# A nanobody against a Paenibacillus beta-ketoacyl synthase N-terminal domain-containing protein

The surface this nanobody covers is made mostly of loops, with a short stretch of strand and part of a helix alongside. It is rich in acidic side chains but also carries arginines. It belongs to a beta-ketoacyl synthase N-terminal domain-containing protein from Paenibacillus.

Target sequence: MKTELTFNVLYSGTRSGGENQSLVDIAIAQMEANRQWLTDLDVLVLCHHANTSHAERNCAKIRRALDLLDTLPLTLGHSGSQAFSHALSLLEWLMSGGEYRRAVCILADEEFGQNGLPLPVQENPLSIIEIMPL

Starting nanobody (VHH, 115 residues): QVQLQESGGGLVQPGGSLRLSCAASGSISGINVMGWYRQPPGKQREWVATIKRKDRIKYADSVKGRFAISRDNAKNTVYLQMNDLKPEDTAVYYCNARDDLDVSWGQGTQVTVSS

Here is the predicted structure of the unmutated complex.
Amino acid sequence: MKTELTFNVLYSGTRSGGENQSLVDIAIAQMEANRQWLTDLDVLVLCHHANTSHAERNCAKIRRALDLLDTLPLTLGHSGSQAFSHALSLLEWLMSGGEYRRAVCILADEEFGQNGLPLPVQENPLSIIEIMPL
Amino acid sequence: QVQLQESGGGLVQPGGSLRLSCAASGSISGINVMGWYRQPPGKQREWVATIKRKDRIKYADSVKGRFAISRDNAKNTVYLQMNDLKPEDTAVYYCNARDDLDVSWGQGTQVTVSS
Repeated sequence: MKTELTFNVLYSGTRSGGENQSLVDIAIAQMEANRQWLTDLDVLVLCHHANTSHAERNCAKIRRALDLLDTLPLTLGHSGSQAFSHALSLLEWLMSGGEYRRAVCILADEEFGQNGLPLPVQENPLSIIEIMPL
Repeated sequence: QVQLQESGGGLVQPGGSLRLSCAASGSISGINVMGWYRQPPGKQREWVATIKRKDRIKYADSVKGRFAISRDNAKNTVYLQMNDLKPEDTAVYYCNARDDLDVSWGQGTQVTVSS
């Protein structure tokens, strides 16, 4: 049985200036400055428009940097516009059992060129969203 | 690979108490989360309690206030103290342990609450 979810946007912004700081590093910095967002966290979701290897490495990086190794990691790559919808579907099922009651979803929509460097995009949106069952 | 062995199940009257134990052995250094689940007769397995690093603890609503999960790190053992037992607590109780995404399960211990 699925459960209904509610959302609370904790952070919304775009990458500014310095091209050497990825959206993942910005997310880590924001969460370090706001560690109250990490209280009672059960699931960390990374929606990252990158190949699966990048998404998994970056999710591991975030969890290690923020001491969140006891959270359940979920990584979703390939399509930024669809990744959040897929994440919600998984969370609806995951949270129906009562064990998982609070998730933070990081939407870090970066694109990479064939040279492996981030594309020079003026608007690389970053969102950090708290998700809980109703 | 992690090996889990439950013990402490048995037959008890309503209102009674039992203490379950789950001893972990093998490659245990990476375990971050341990927990208890139960499977009542003819029903799906359901979550009971979780203990994480730094003793962050959660309980299912049906057992909150009656059950207590705890850990002895020196013995690599997790306990479930079950008080004020009711017939609906009758189930096979399973311990699990999670190392990142790798989940290990014990074989279960039967708890029966009956007059």

Numbering runs sequentially along each chain and follows no antibody scheme. Target residues are always labelled as such, and all others belong to the binder. At the start, CDR1 rests against target L69 and D70, CDR2 forms salt bridges with target D42 and D67, and CDR3 reaches target R63, D70 and P73. Framework residues Y37 and W47 meet the loop around target E99.

Every structure and every change in binding described here is computed, not measured at the bench. Each mutant is made from the best design so far, called the parent, and compared with it.

## CDR2 and its charged partners

The first mutant combines R56K, Y59F and D100E, and its predicted affinity is essentially unchanged. R56 only grazes target D40, and lysine there finds no lasting partner. F59 keeps the hydrogen bond to target R101, which is made through the backbone and needs no tyrosine hydroxyl. In CDR3, the longer E100 trades a salt bridge with target R63 for one with target R64, while Y37 gains packing against target E99. These conservative mutations are not carried forward.

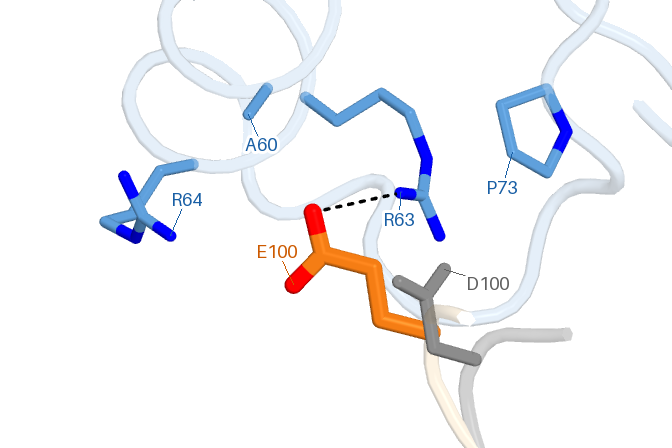
D100E beside target A60, R63, R64 and P73, with the old side chain in gray, the new one in orange and target residues in blue. The close-ups each come from a single predicted structure, whose polar contacts are dashed; the description keeps to bonds found in a majority of the models.

K58L also leaves predicted affinity about where it was. The lysine's salt bridge with target D42 disappears, and leucine lies against target R101 instead. An arginine has a hydrocarbon stem that can support such packing, which may offset the lost charge pair. The parent stays the same.

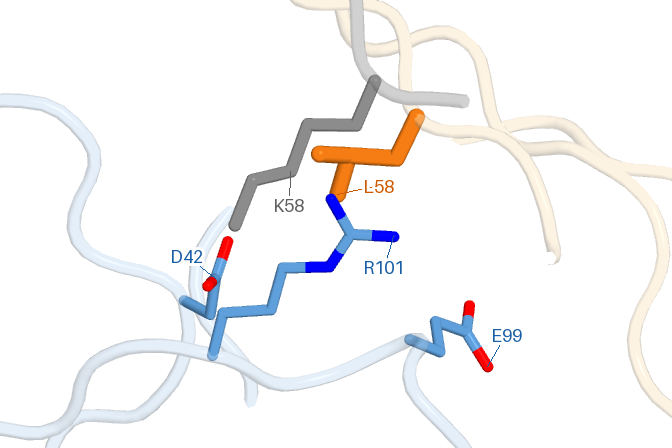
K58L with target D42, E99 and R101.

With K52I, predicted affinity decreases sharply. In the parent, K52 links two target loops, pairing with target D42 while resting against target D70. The mutant cannot be placed on the target with confidence, so its contacts are unknown. A branched, uncharged side chain is probably a poor match for a site between two carboxylates.

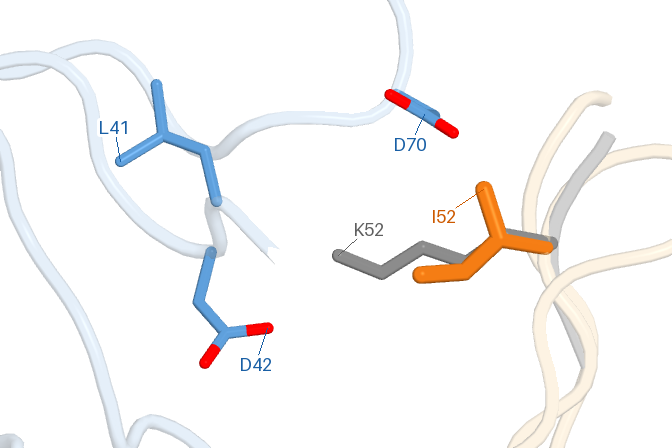
K52I, laid onto the parent's pose, with target L41, D42 and D70.

Y59W makes no appreciable difference to predicted affinity and is set aside. Tryptophan preserves the backbone hydrogen bond to target R101, just as phenylalanine does. The three aromatic residues appear interchangeable here, presumably because the contact does not involve the ring.

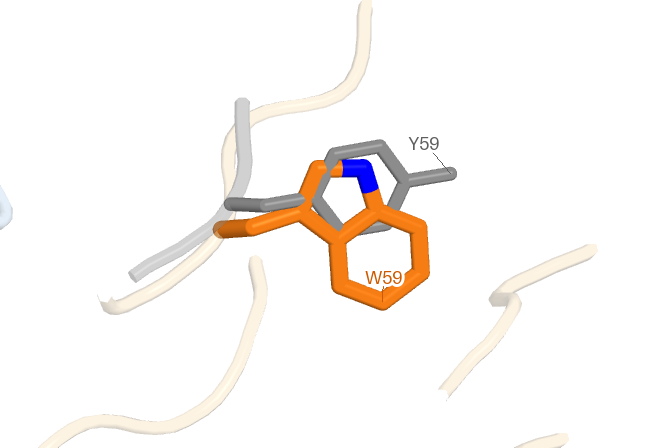
Y59W, with no target residue close enough to be drawn.

## Where CDR1 and CDR2 meet the target loops

Making N32T, T50A and K54T together causes a large decrease in predicted affinity. In the parent, N32 sits against target L69 and D70, T50 hydrogen-bonds to target E99, and K54 pairs with target D67. The mutant yields no reliable model of the complex. Removing a hydroxyl and a positive charge that both face acidic residues could be costly, but no single mutation can be blamed.

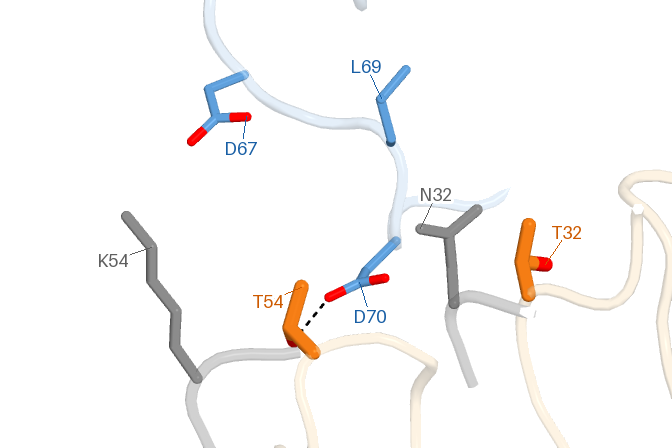
N32T and K54T with target D67, L69 and D70.

The next mutant joins N32T with K58R and L101A, and predicted affinity increases. T32 retains the packing against target L69 and D70 and adds a hydrogen bond to the backbone of target L69. R58 keeps the salt bridge with target D42, hydrogen-bonds to the backbone of target E99, and lies against target R101 despite their like charges. Arginine's broad guanidinium group is well suited to serving several partners at once.

There are losses too: A101 gives up leucine's steady contact with target P73, and the links from T50 to target E99 and from K54 to target D67 disappear, although Y37 gains packing against target E99. The credit belongs to the three mutations as a set, and this mutant becomes the parent. N32T is evidently tolerable in this company, so it is unlikely to explain the previous decrease by itself.

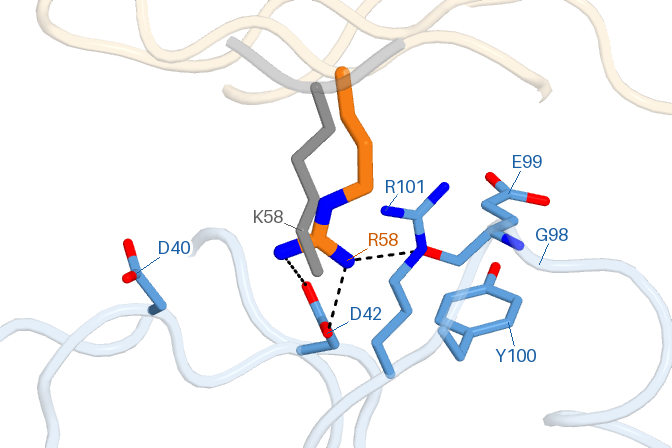
K58R with target D40, D42, G98, E99, Y100 and R101.

On this parent, Y59P increases predicted affinity and is carried forward. Position 59 loses its backbone hydrogen bond to target R101, but framework residue D61 now forms a salt bridge with that arginine, and R53 settles against target D70. Proline restricts backbone geometry in a way the aromatic residues do not, so it may help indirectly by positioning its neighbours.

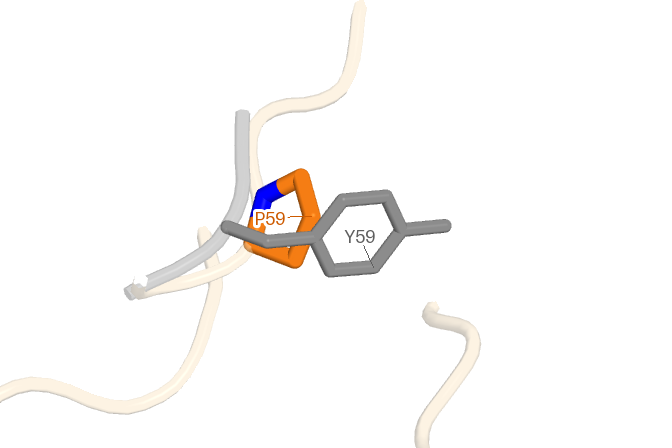
Y59P, with no target residue near enough to appear.

R58N brings a steep decrease in predicted affinity. Asparagine still hydrogen-bonds to the backbone of target E99 and adds a bond to target R101, but the salt bridge with target D42 is gone. Elsewhere, P59 gains a backbone bond to target R101, and K64 comes close to that like charge. R53 loses its packing against target D70, while R98 loses contacts with target D70 and L72.

Since leucine gives up the same salt bridge harmlessly in the starting design, charge alone is an incomplete explanation. Position 58 may need either the charge pair or packing against target R101, and asparagine offers neither.

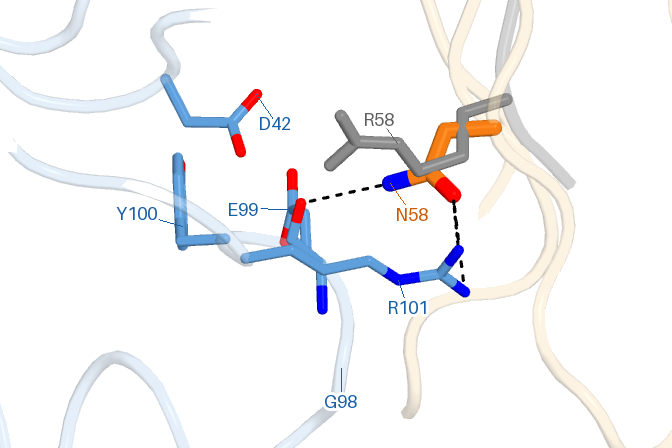
R58N with target D42, G98, E99, Y100 and R101.

When V33A is introduced, predicted affinity decreases greatly. Valine presses against target D70, whereas alanine makes no steady contact. R98 also loses its bond to the backbone of target D70 and moves away from target R63, and Y37 no longer packs against target E99. A restored hydrogen bond from T50 to target E99 does not compensate. Valine's bulk probably helps seat the loop that these other contacts depend on.

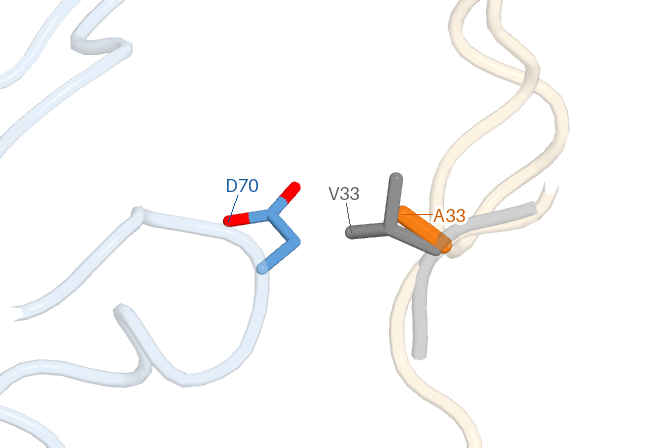
V33A beside target D70.

## CDR3 and the surface around target D70

D100G gives an increase in predicted affinity, making this mutant the parent. The aspartate's salt bridge with target R63 gives way to glancing contacts with target R63, T71, L72 and P73. Meanwhile, R98 is no longer close to the like charge of target R63, and T32 gains a hydrogen bond to target D70. Glycine's small size and flexibility may let CDR3 settle more comfortably, outweighing the lost salt bridge.

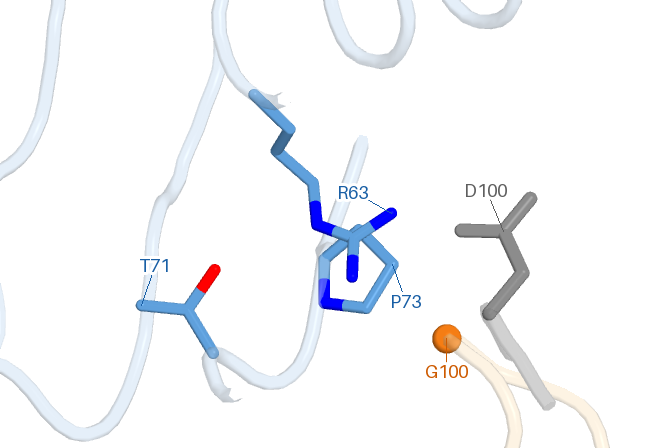
D100G with target R63, T71 and P73.

For the combination of V33I, K52R and P59A, predicted affinity decreases. Locally, little seems lost. I33 still rests on target D70, R52 keeps the lysine's contacts and adds a bond to the backbone of target D70, and A59 makes a backbone bond to target R101, which proline only brushes. R56 also engages target D40, L41 and D42.

However, T32 and R98 lose their hydrogen bonds to target D70, and R58 loses its bond to target E99. The new contacts may come at the expense of more useful ones, though the effects of the three mutations cannot be separated. None is kept.

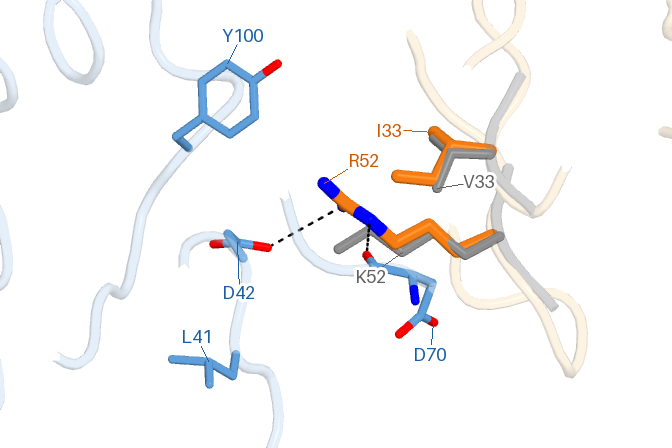
K52R and V33I with target L41, D42, D70 and Y100.

R98K holds predicted affinity roughly level, so the parent retains arginine. R98 hydrogen-bonds to the backbone of target D70 and T71 and lies against target L72. Lysine instead forms a salt bridge with target E99 and a hydrogen bond to target Y100, while T32 loses its bond to target D70. A long, positive side chain seems able to find useful partners in either direction.

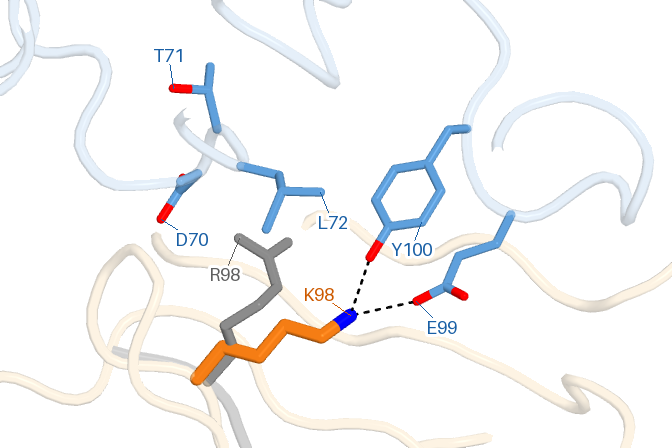
R98K with target D70, T71, L72, E99 and Y100.

Back in CDR2, K54Y has little effect on predicted affinity and is not adopted. K54 has no steady partner in this parent, and tyrosine merely skims target D67. The position appears to contribute little at this stage, despite its salt bridge in the starting design.

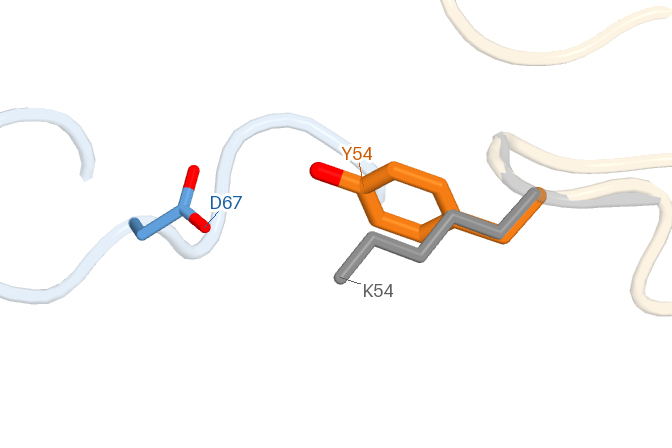
K54Y beside target D67.

G100W decreases predicted affinity. Where glycine makes only light contact, tryptophan packs against target C59, R63 and P73, and R53 gains contact with target L69. Yet T32 loses both its packing and its hydrogen bond with target D70, and R53 loses its bond to the backbone of target D67. The bulky ring may win its local contacts by shifting the binder on the acidic loop.

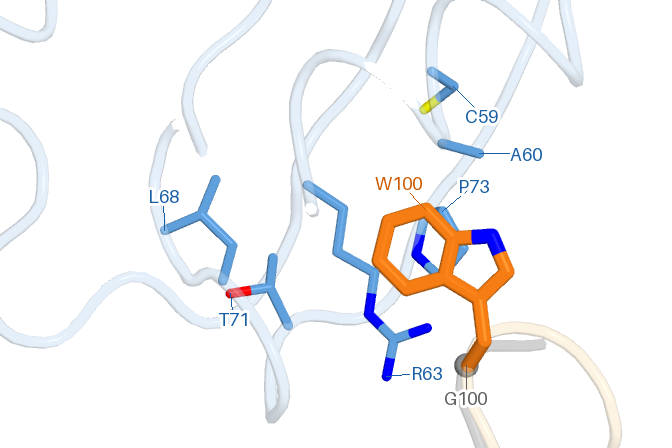
G100W with target C59, A60, R63, L68, T71 and P73.

R98L produces a large decrease in predicted affinity, and no dependable binding arrangement emerges. Leucine might imitate the packing against target L72, but its side chain cannot donate hydrogen bonds to the backbone of target D70 and T71. Taken with the tolerance for lysine, this suggests that position 98 needs a long side chain with a positive, hydrogen-bonding tip.

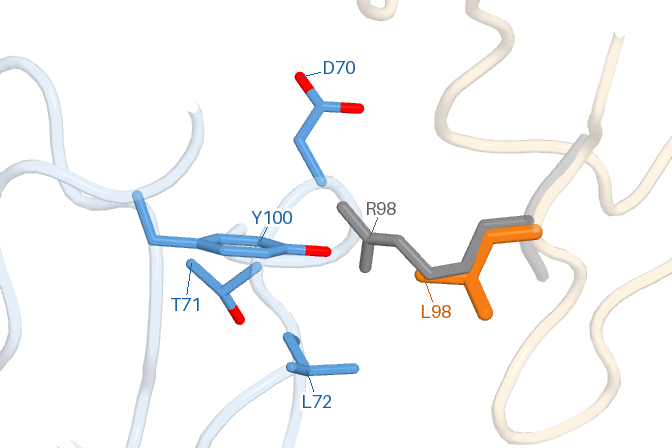
R98L, laid onto the parent's pose, with target D70, T71, L72 and Y100.

## The interface as a whole

The best design carries N32T, K58R, Y59P, D100G and L101A. Its predicted affinity is far higher than that of the starting nanobody, and its interface is modelled with confidence.

Final sequence: QVQLQESGGGLVQPGGSLRLSCAASGSISGITVMGWYRQPPGKQREWVATIKRKDRIRPADSVKGRFAISRDNAKNTVYLQMNDLKPEDTAVYYCNARDGADVSWGQGTQVTVSS

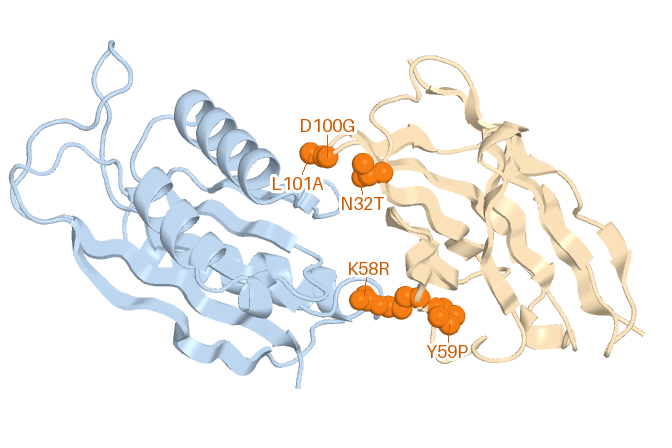
The final complex, with the target in pale blue, the binder in pale orange and the side chains that differ from the start as orange spheres.

The predictions favor a binder that surrounds target D70 and supplies positive charge to the nearby acids. In the final model, T32 and V33 pack against that aspartate, R53 and R56 form salt bridges with it, and R98 holds its backbone. K52 and R58 pair with target D42, Y37 and W47 cover target E99, and D61 meets target R101.

The preferred side chains are lysine at 52, arginine or lysine at 98, valine at 33, and at 58 one that can pair with target D42 or pack against target R101, as arginine does with both. Proline at 59 and glycine at 100 are favored despite making little direct contact, probably for their effect on backbone shape, while position 54 accepts either lysine or tyrosine. The predictions argue against hydrophobic replacements at 52 or 98, alanine at 33, asparagine at 58, and a bulky ring at 100 that adds contacts of its own while loosening the hold on target D70.